Student: How does a binder grip a patch that mixes leucines, prolines and tyrosines with charged glutamates and arginines? That is the problem posed by our target, a DUF2249 domain-containing protein from Gammaproteobacteria.

The target sequence is: MELRLDVRELEPPVPLERILETLEELPSDDWLKVRHSREPYPLYSLLREMGFDWSTKWQNSECIILIWHAGSPPPGDSGRRL

The starting design, a 73-residue minibinder, is: HLTALEEQIERVRNADYSEEVKEYMIYLFRMMYNEMAEEYGLSDEEIRRQFEELPMPEVLVTFAVKTLARANQ

Predicted structure:
């Protein structure tokens, strides 16, 4: 299942706090979609430390980050790992 | 005259945390700086802006404490 979090209008430190709080409760079969107004480069180091994989793309001037547990199938592609 | 990384390390050293927490936060800031510079090609000034806007002491301290607690079990 996809969990969604929009932090575009939140001021620091709230975007990072919300992302980290949500990841603490993220089920192994789910993934988090984050919408951010800027690319949060420091977050990537923390994701690696927490054992998450991610994929970032820019779409319509929004930073979209998909985050899932490392070792779980990427979003919408559970068969490709085989 | 200090790099963005050296400024962040100085802030951590002057904070009222345990030495173990300080060491882990310094590790995180080094990792963040190196990754931003080497993997994403950010300049020191751009990294300084990233540190000013994103990494917050309370959030990183909480992260560090939880991570260290898991490592020490």
């Amino acid at each position: 299942m996809e969990l969604r979090l929009d932090v575009r209008e939140l001021e620091p430190p709230v975007p990072l706090e919300r992302i980290l709080e949500t990841l603490e409760e993220l089920p192994s079969d789910d993934w988090l979609k984050v919408r951010h107004s800027r690319e949060p480069y420091p977050l990537y180091s923390l994701l690696r430390e927490m054992g998450f994989d991610w994929s970032t793309k820019w779409q319509n001037s929004e930073c979209i980050i998909l985050i899932w547990h490392a070792g779980s199938p990427p979003p919408g592609d559970s068969g490709r790992r085989l | 005259h200090l790099t963005a990384l050296e400024e962040q390390i100085e802030r951590v050293r002057n904070a009222d945390y345990s030495e173990e927490v300080k060491e882990y936060m310094i590790y995180l800031f080094r990792m963040m700086y190196n990754e931003m510079a080497e993997e994403y090609g950010l300049s020191d000034e751009e990294i300084r802006r990233q540190f000013e806007e994103l990494p917050m002491p309370e959030v990183l301290v909480t992260f560090a404490v939880k991570t260290l607690a898991r490592a020490n079990q």

Tutor: It has to cover the greasy surfaces while leaving the charges a partner or access to water. All structures and outcomes here are computed by a prediction model, and none has been tested experimentally. Each mutant is made from the best binder so far, the baseline, and compared with it.

Student: Binder K66 forms a salt bridge with target E24. What does K to H at position 66 do?

Tutor: Predicted binding is about the same. The pose shifts, and histidine hydrogen-bonds to E24, perhaps standing in for the bridge.

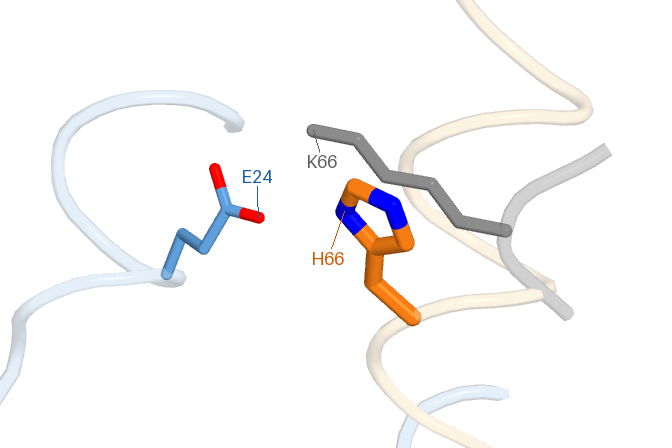
K to H at position 66 beside target E24, with the old side chain gray, the new one orange and the target blue. In every panel, a dashed line is a polar contact in that particular model; some don't hold up in repeat predictions, and the text doesn't count them.

Student: Binder Y24 hydrogen-bonds to target E49, and binder M31 rests against target S45 and E49. What about Y to I at position 24 with M to K at position 31?

Tutor: Predicted affinity rises, and this becomes the baseline. In a shifted pose, I24 has no lasting contact, while K31 keeps the packing and adds a salt bridge to E49, despite target R48 nearby. Binder E39 also pairs with R48. The new charge pairs may explain the gain, though this mutant cannot separate the two mutations.

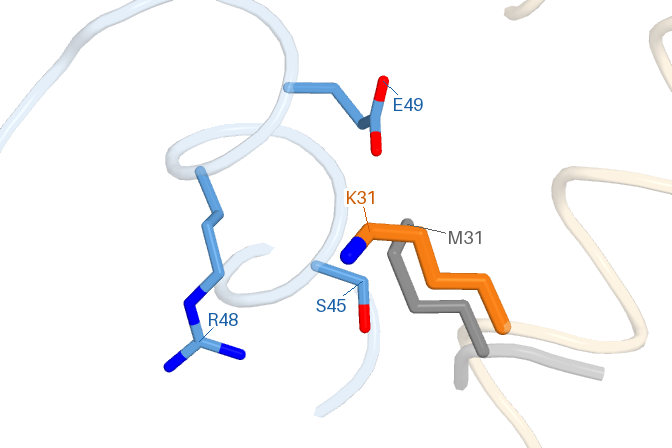
M to K at position 31, with target S45, R48 and E49.

Student: Take that binder glutamate, paired with target R48. What follows from E to A at position 39?

Tutor: It is a poorer predicted binder. Alanine makes no steady contact, which suggests that the bridge is useful.

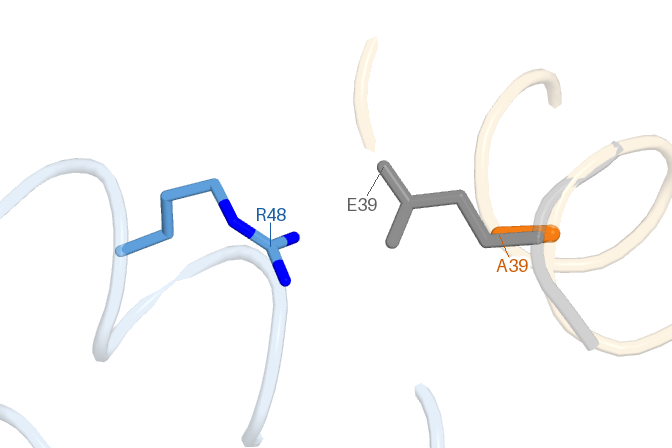
E to A at position 39, with target R48.

Student: Binder L28 lies against target L46. And L to A at position 28?

Tutor: Predicted affinity falls sharply. Alanine loses that contact, and binder Y27 loses its hold on target E49. The leucine probably supports its neighbours as well as covering a hydrophobic spot.

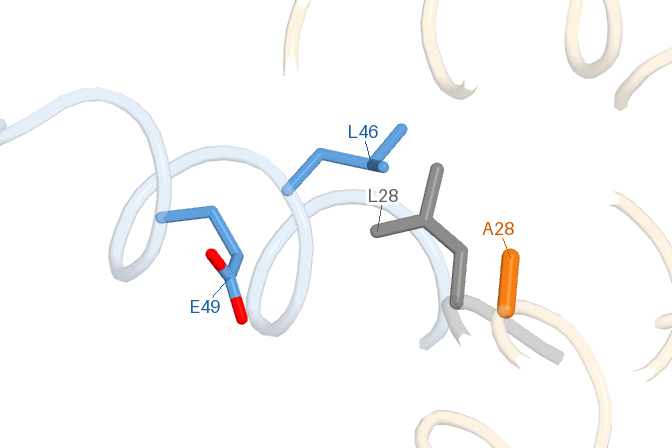
L to A at position 28, with target L46 and E49.

Student: Binder E58 has no steady partner on the target. What about E to H at position 58?

Tutor: Predicted binding is essentially unchanged. Histidine finds no partner either, which is probably why.

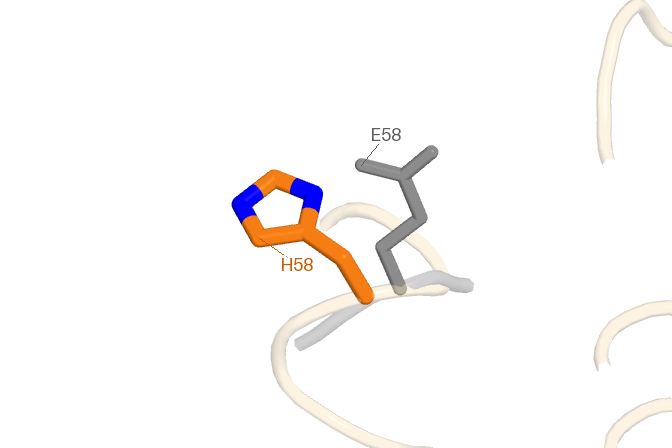
E to H at position 58, with no target residue close enough to draw.

Student: Binder P55, in a loop, touches target P13, L16 and E17. What does P to G at position 55 do?

Tutor: It is expected to enhance affinity, and it joins the baseline. Glycine only grazes target P12 and P13, but binder Q50 gains hydrogen bonds to the backbone of target E39 and Y41. A more flexible loop may let the neighbouring helices settle better.

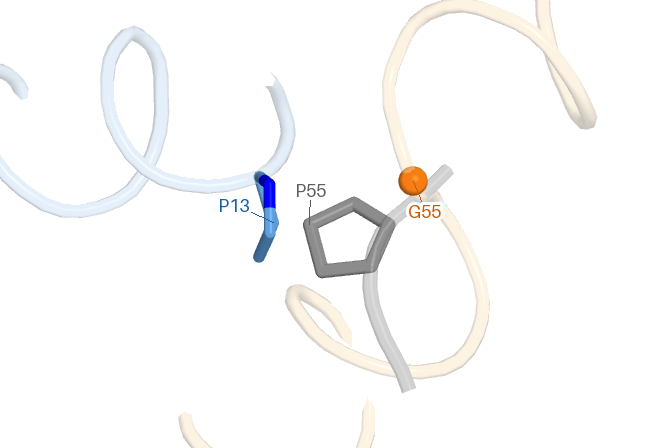
P to G at position 55 near target P13, with the old binder laid onto the new pose.

Student: Binder K31 touches target S45 and bridges to target E49. Suppose it reverts, K to M at position 31?

Tutor: Predicted binding is reduced. Methionine touches both residues but cannot form the salt bridge. This isolates one half of the earlier pair and suggests that the positive charge matters.

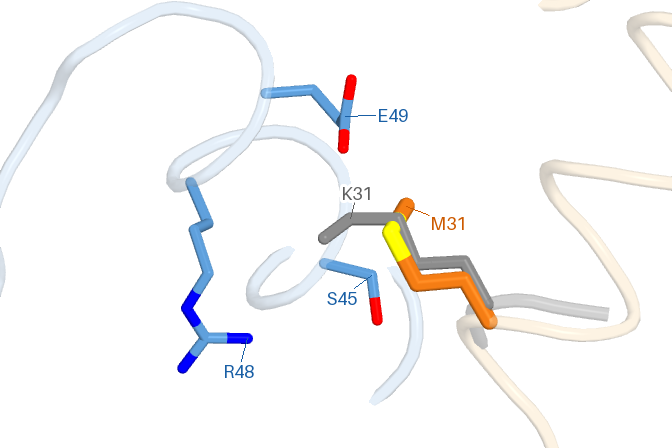
K to M at position 31, with target S45, R48 and E49.

Student: Binder Y27 touches and hydrogen-bonds to target E49, while binder Y40 lies against target Y41 and Y44. What about Y to K at position 27 with Y to H at position 40?

Tutor: Predicted affinity falls. H40 still meets both tyrosines, but K27 has no stable contact, so a positive charge does not guarantee a salt bridge. Losing the bond to E49 is a plausible cause, though either mutation could contribute.

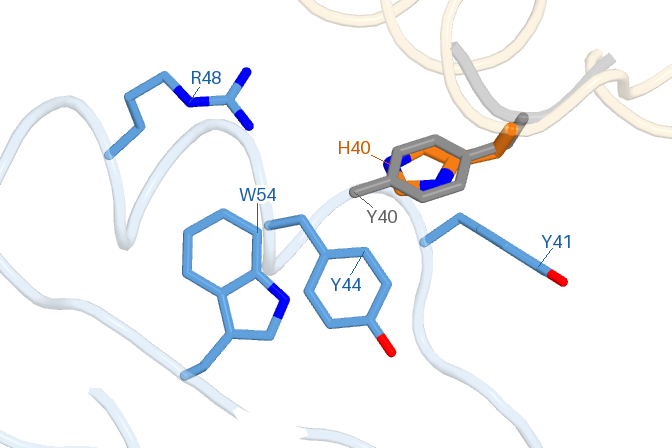
Y to H at position 40, with target Y41, Y44, R48 and W54.

Student: Besides its backbone hydrogen bonds, binder Q50 touches target Y41 and P42, and binder V59 touches target P13 and L16. How does Q to W at position 50 fare with V to Y at position 59?

Tutor: That is a far poorer predicted binder. Both rings reach more target residues, but the backbone bonds vanish and binder L28 leaves target L46. The added bulk may disturb the surrounding fit.

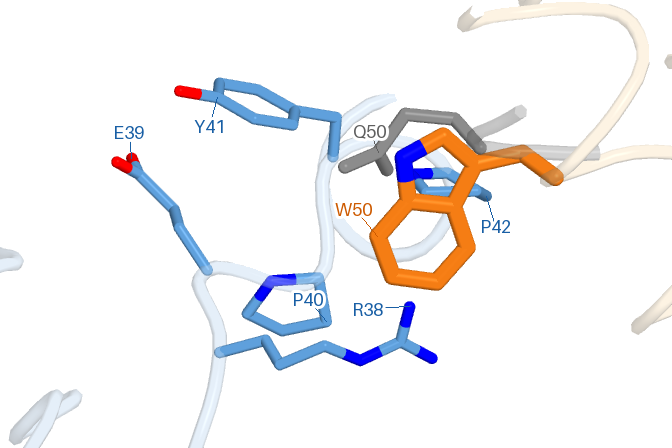
Q to W at position 50, with target R38, E39, P40, Y41 and P42.

Student: Binder E35 hydrogen-bonds to target S45 and bridges to target R48. What about E to K at position 35, plus Y to Q at position 40, beside the two target tyrosines?

Tutor: The pair is expected to reduce affinity. K35 only brushes S45, Q40 keeps just target Y41, and R48 loses its bridges to both binder E35 and E39. Lysine probably suits the arginine's neighbourhood poorly, although lost packing may also count.

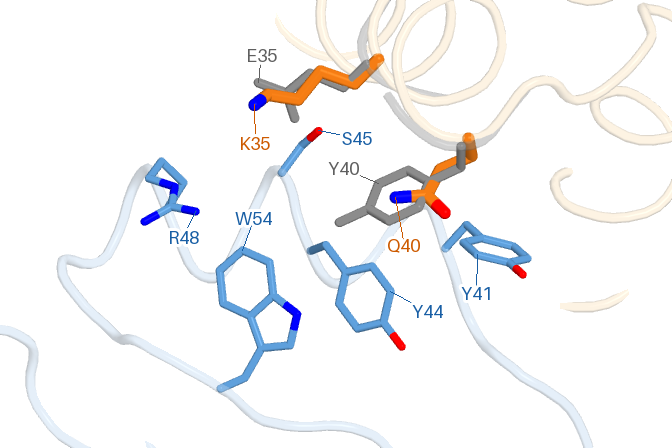
Y to Q at position 40 and E to K at position 35, with target Y41, Y44, S45 and R48.

Student: Binder L42, in a loop, touches target Y41. And L to W at position 42?

Tutor: Predicted affinity falls. Tryptophan touches the same tyrosine, so the contacts do not explain the loss.

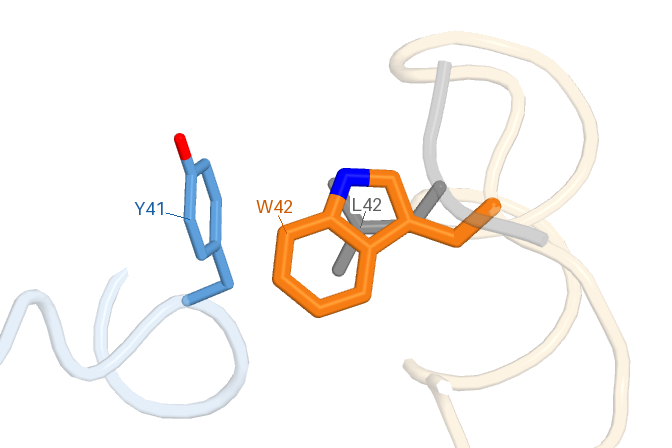
L to W at position 42, with target Y41.

Student: Binder E53 forms a salt bridge with target R38. What about E to Q at position 53, together with Y to M at position 40, against target Y41 and Y44?

Tutor: Predicted binding stays about level. Methionine keeps both tyrosine contacts, and glutamine hydrogen-bonds to R38. Each seems to preserve enough of the old interaction.

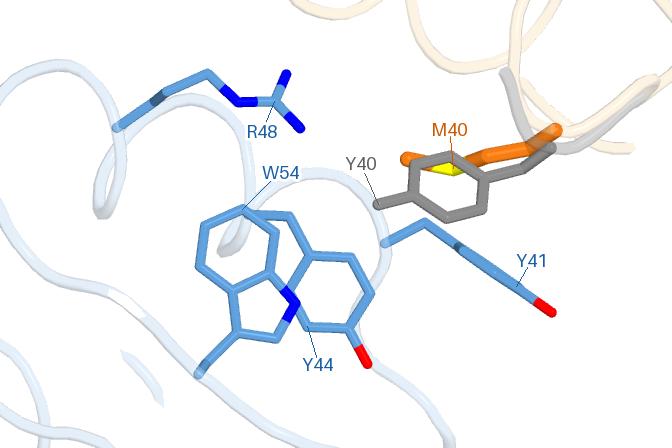
Y to M at position 40, with target Y41, Y44, R48 and W54.

Student: In this baseline, binder L60, on the fourth helix, touches target L46. What does L to A at position 60 do?

Tutor: Predicted binding is improved, making this the baseline. Alanine has no steady target contact, and no new contacts appear, so the reason is unclear. A smaller side chain might relieve crowding.

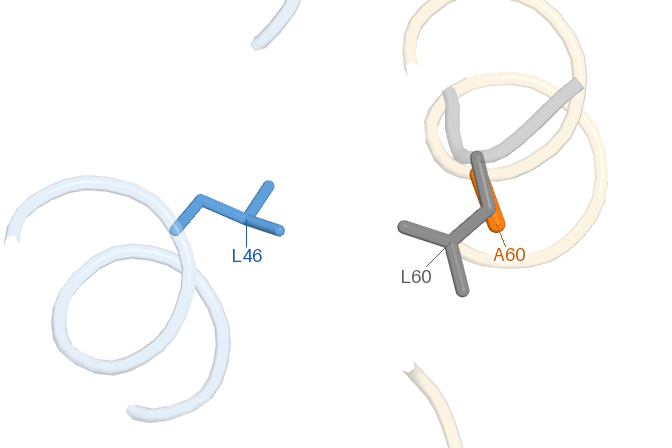
L to A at position 60, with target L46.

Student: Binder M32 now sits against target P42 and S45. What about M to H at position 32?

Tutor: Predicted affinity falls steeply, even though histidine touches target P42 and L46 and hydrogen-bonds to S45. Burying a rigid, polar ring there may cost more than the bond repays.

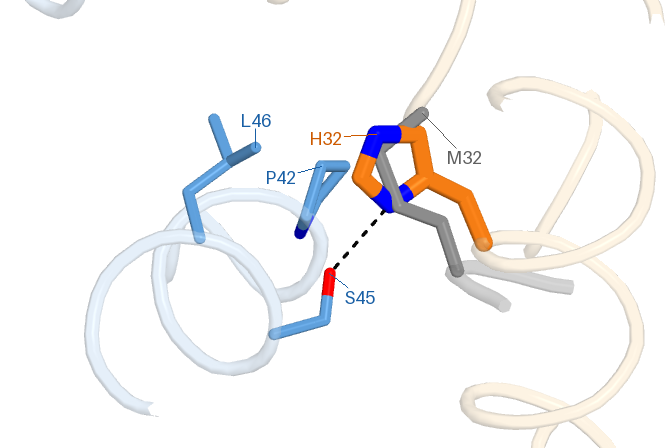
M to H at position 32, with target P42, S45 and L46.

Student: Binder Q50 bonds to the target backbone, and both it and binder M56 touch target P42. Consider Q to I at position 50 with M to V at position 56.

Tutor: Predicted affinity hardly moves. Both new residues touch P42, while the backbone bonds disappear. Those bonds seem dispensable here, perhaps because compact hydrophobic packing compensates.

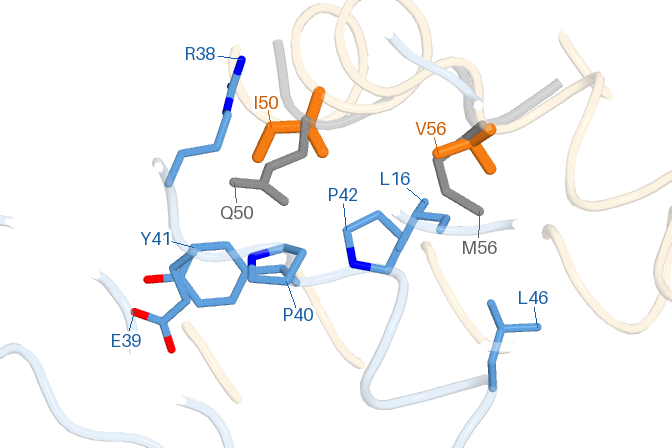
Q to I at position 50 and M to V at position 56, with target residues including E39, Y41 and P42.

Student: Binder L28 now only skims target L46 and E49. What happens with L to N at position 28?

Tutor: Predicted binding is greatly reduced. Asparagine just grazes E49, and binder Y27 and K31 lose packing against the target. As with alanine, the leucine's hydrophobic bulk seems needed to position its neighbours.

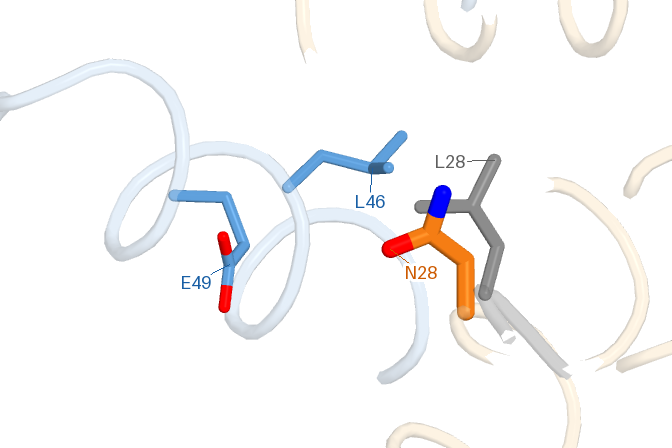
L to N at position 28, with target L46 and E49.

Student: Back to the methionine against target P42 and S45: what about M to A at position 32?

Tutor: Predicted binding is roughly unchanged, with alanine making only faint contact with S45. Apparently this spot tolerates lost packing much better than it tolerates histidine.

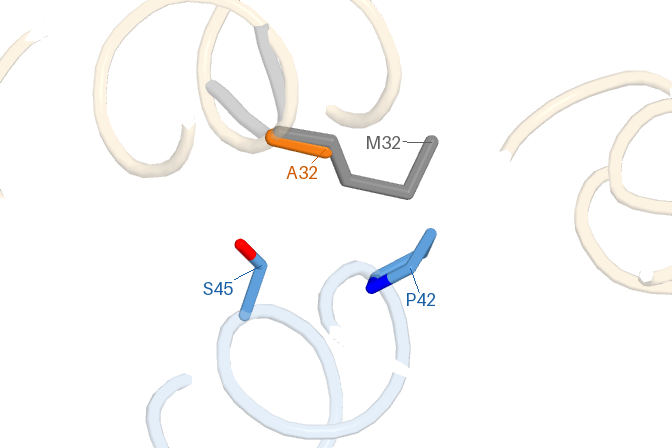
M to A at position 32, with target P42 and S45.

Student: Binder E58 now touches target P13. And E to Y at position 58?

Tutor: It is a comparable predicted binder. Tyrosine also touches P13, and binder M56 reaches target L16. Taken with histidine, this suggests a permissive position.

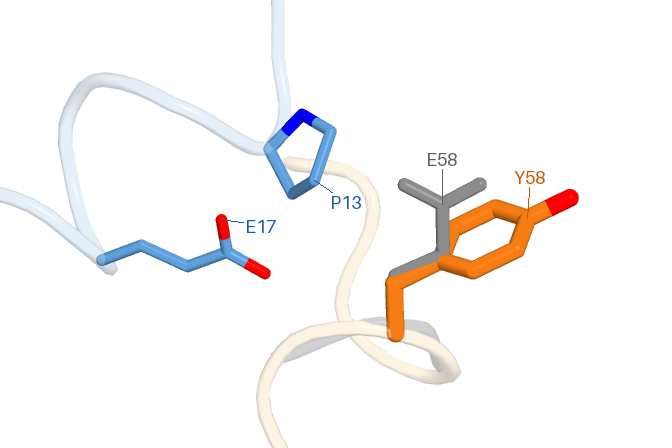
E to Y at position 58, with target P13 and E17.

Student: Binder F63 rests on target L46 and M50. What does F to W at position 63 do?

Tutor: Little change in affinity is expected. Tryptophan keeps both contacts and adds target E49, so phenylalanine probably covers the useful surface already.

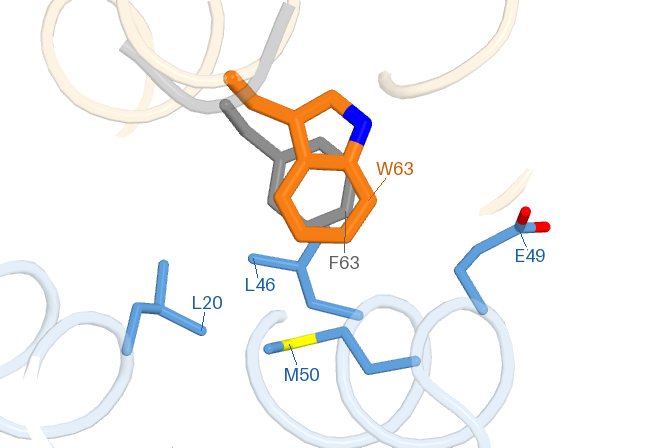
F to W at position 63, with target L20, L46, E49 and M50.

Student: Which design comes out best overall?

Tutor: The one carrying Y to I at position 24, M to K at position 31, P to G at position 55 and L to A at position 60. It is a far better predicted binder than the start, with a confidently modelled interface.

Its sequence is: HLTALEEQIERVRNADYSEEVKEIMIYLFRKMYNEMAEEYGLSDEEIRRQFEELGMPEVAVTFAVKTLARANQ

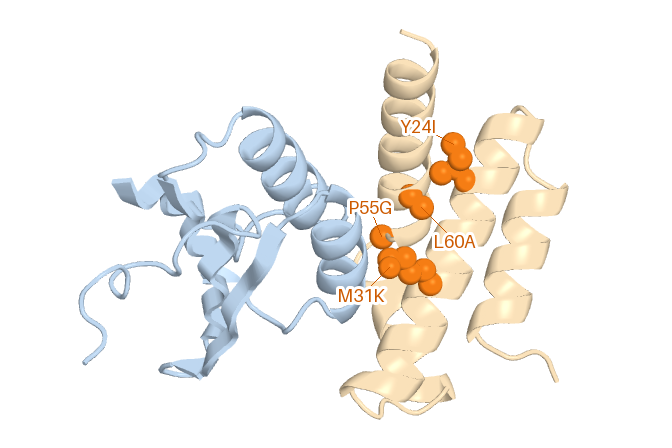
The final complex, with the target pale blue, the binder pale orange and the side chains that differ from the start as orange spheres.

Student: So what does this target want from a binder?

Tutor: The predictions favor matched polar groups along the binder's second helix: lysine at 31 and probably tyrosine at 27 for target E49, and glutamate at 39 and probably 35 for target R48. Beside them, leucine at 28 appears essential despite its light contact.

They also favor nonpolar cover, with binder M36, Y40 and L42 around target Y41, binder L54 and V59 on target L16, and an aromatic ring at 63 over target L46 and M50. Some of these are never varied alone, so their roles are inferred from the modelled structure. Small residues suit binder positions 55 and 60, while 58 and 66 accept the substitutions tried.

The predictions argue against alanine or asparagine at 28, histidine at 32, tryptophan at 42, large rings at 50 and 59 together, and removing the charged partners of target R48 and E49.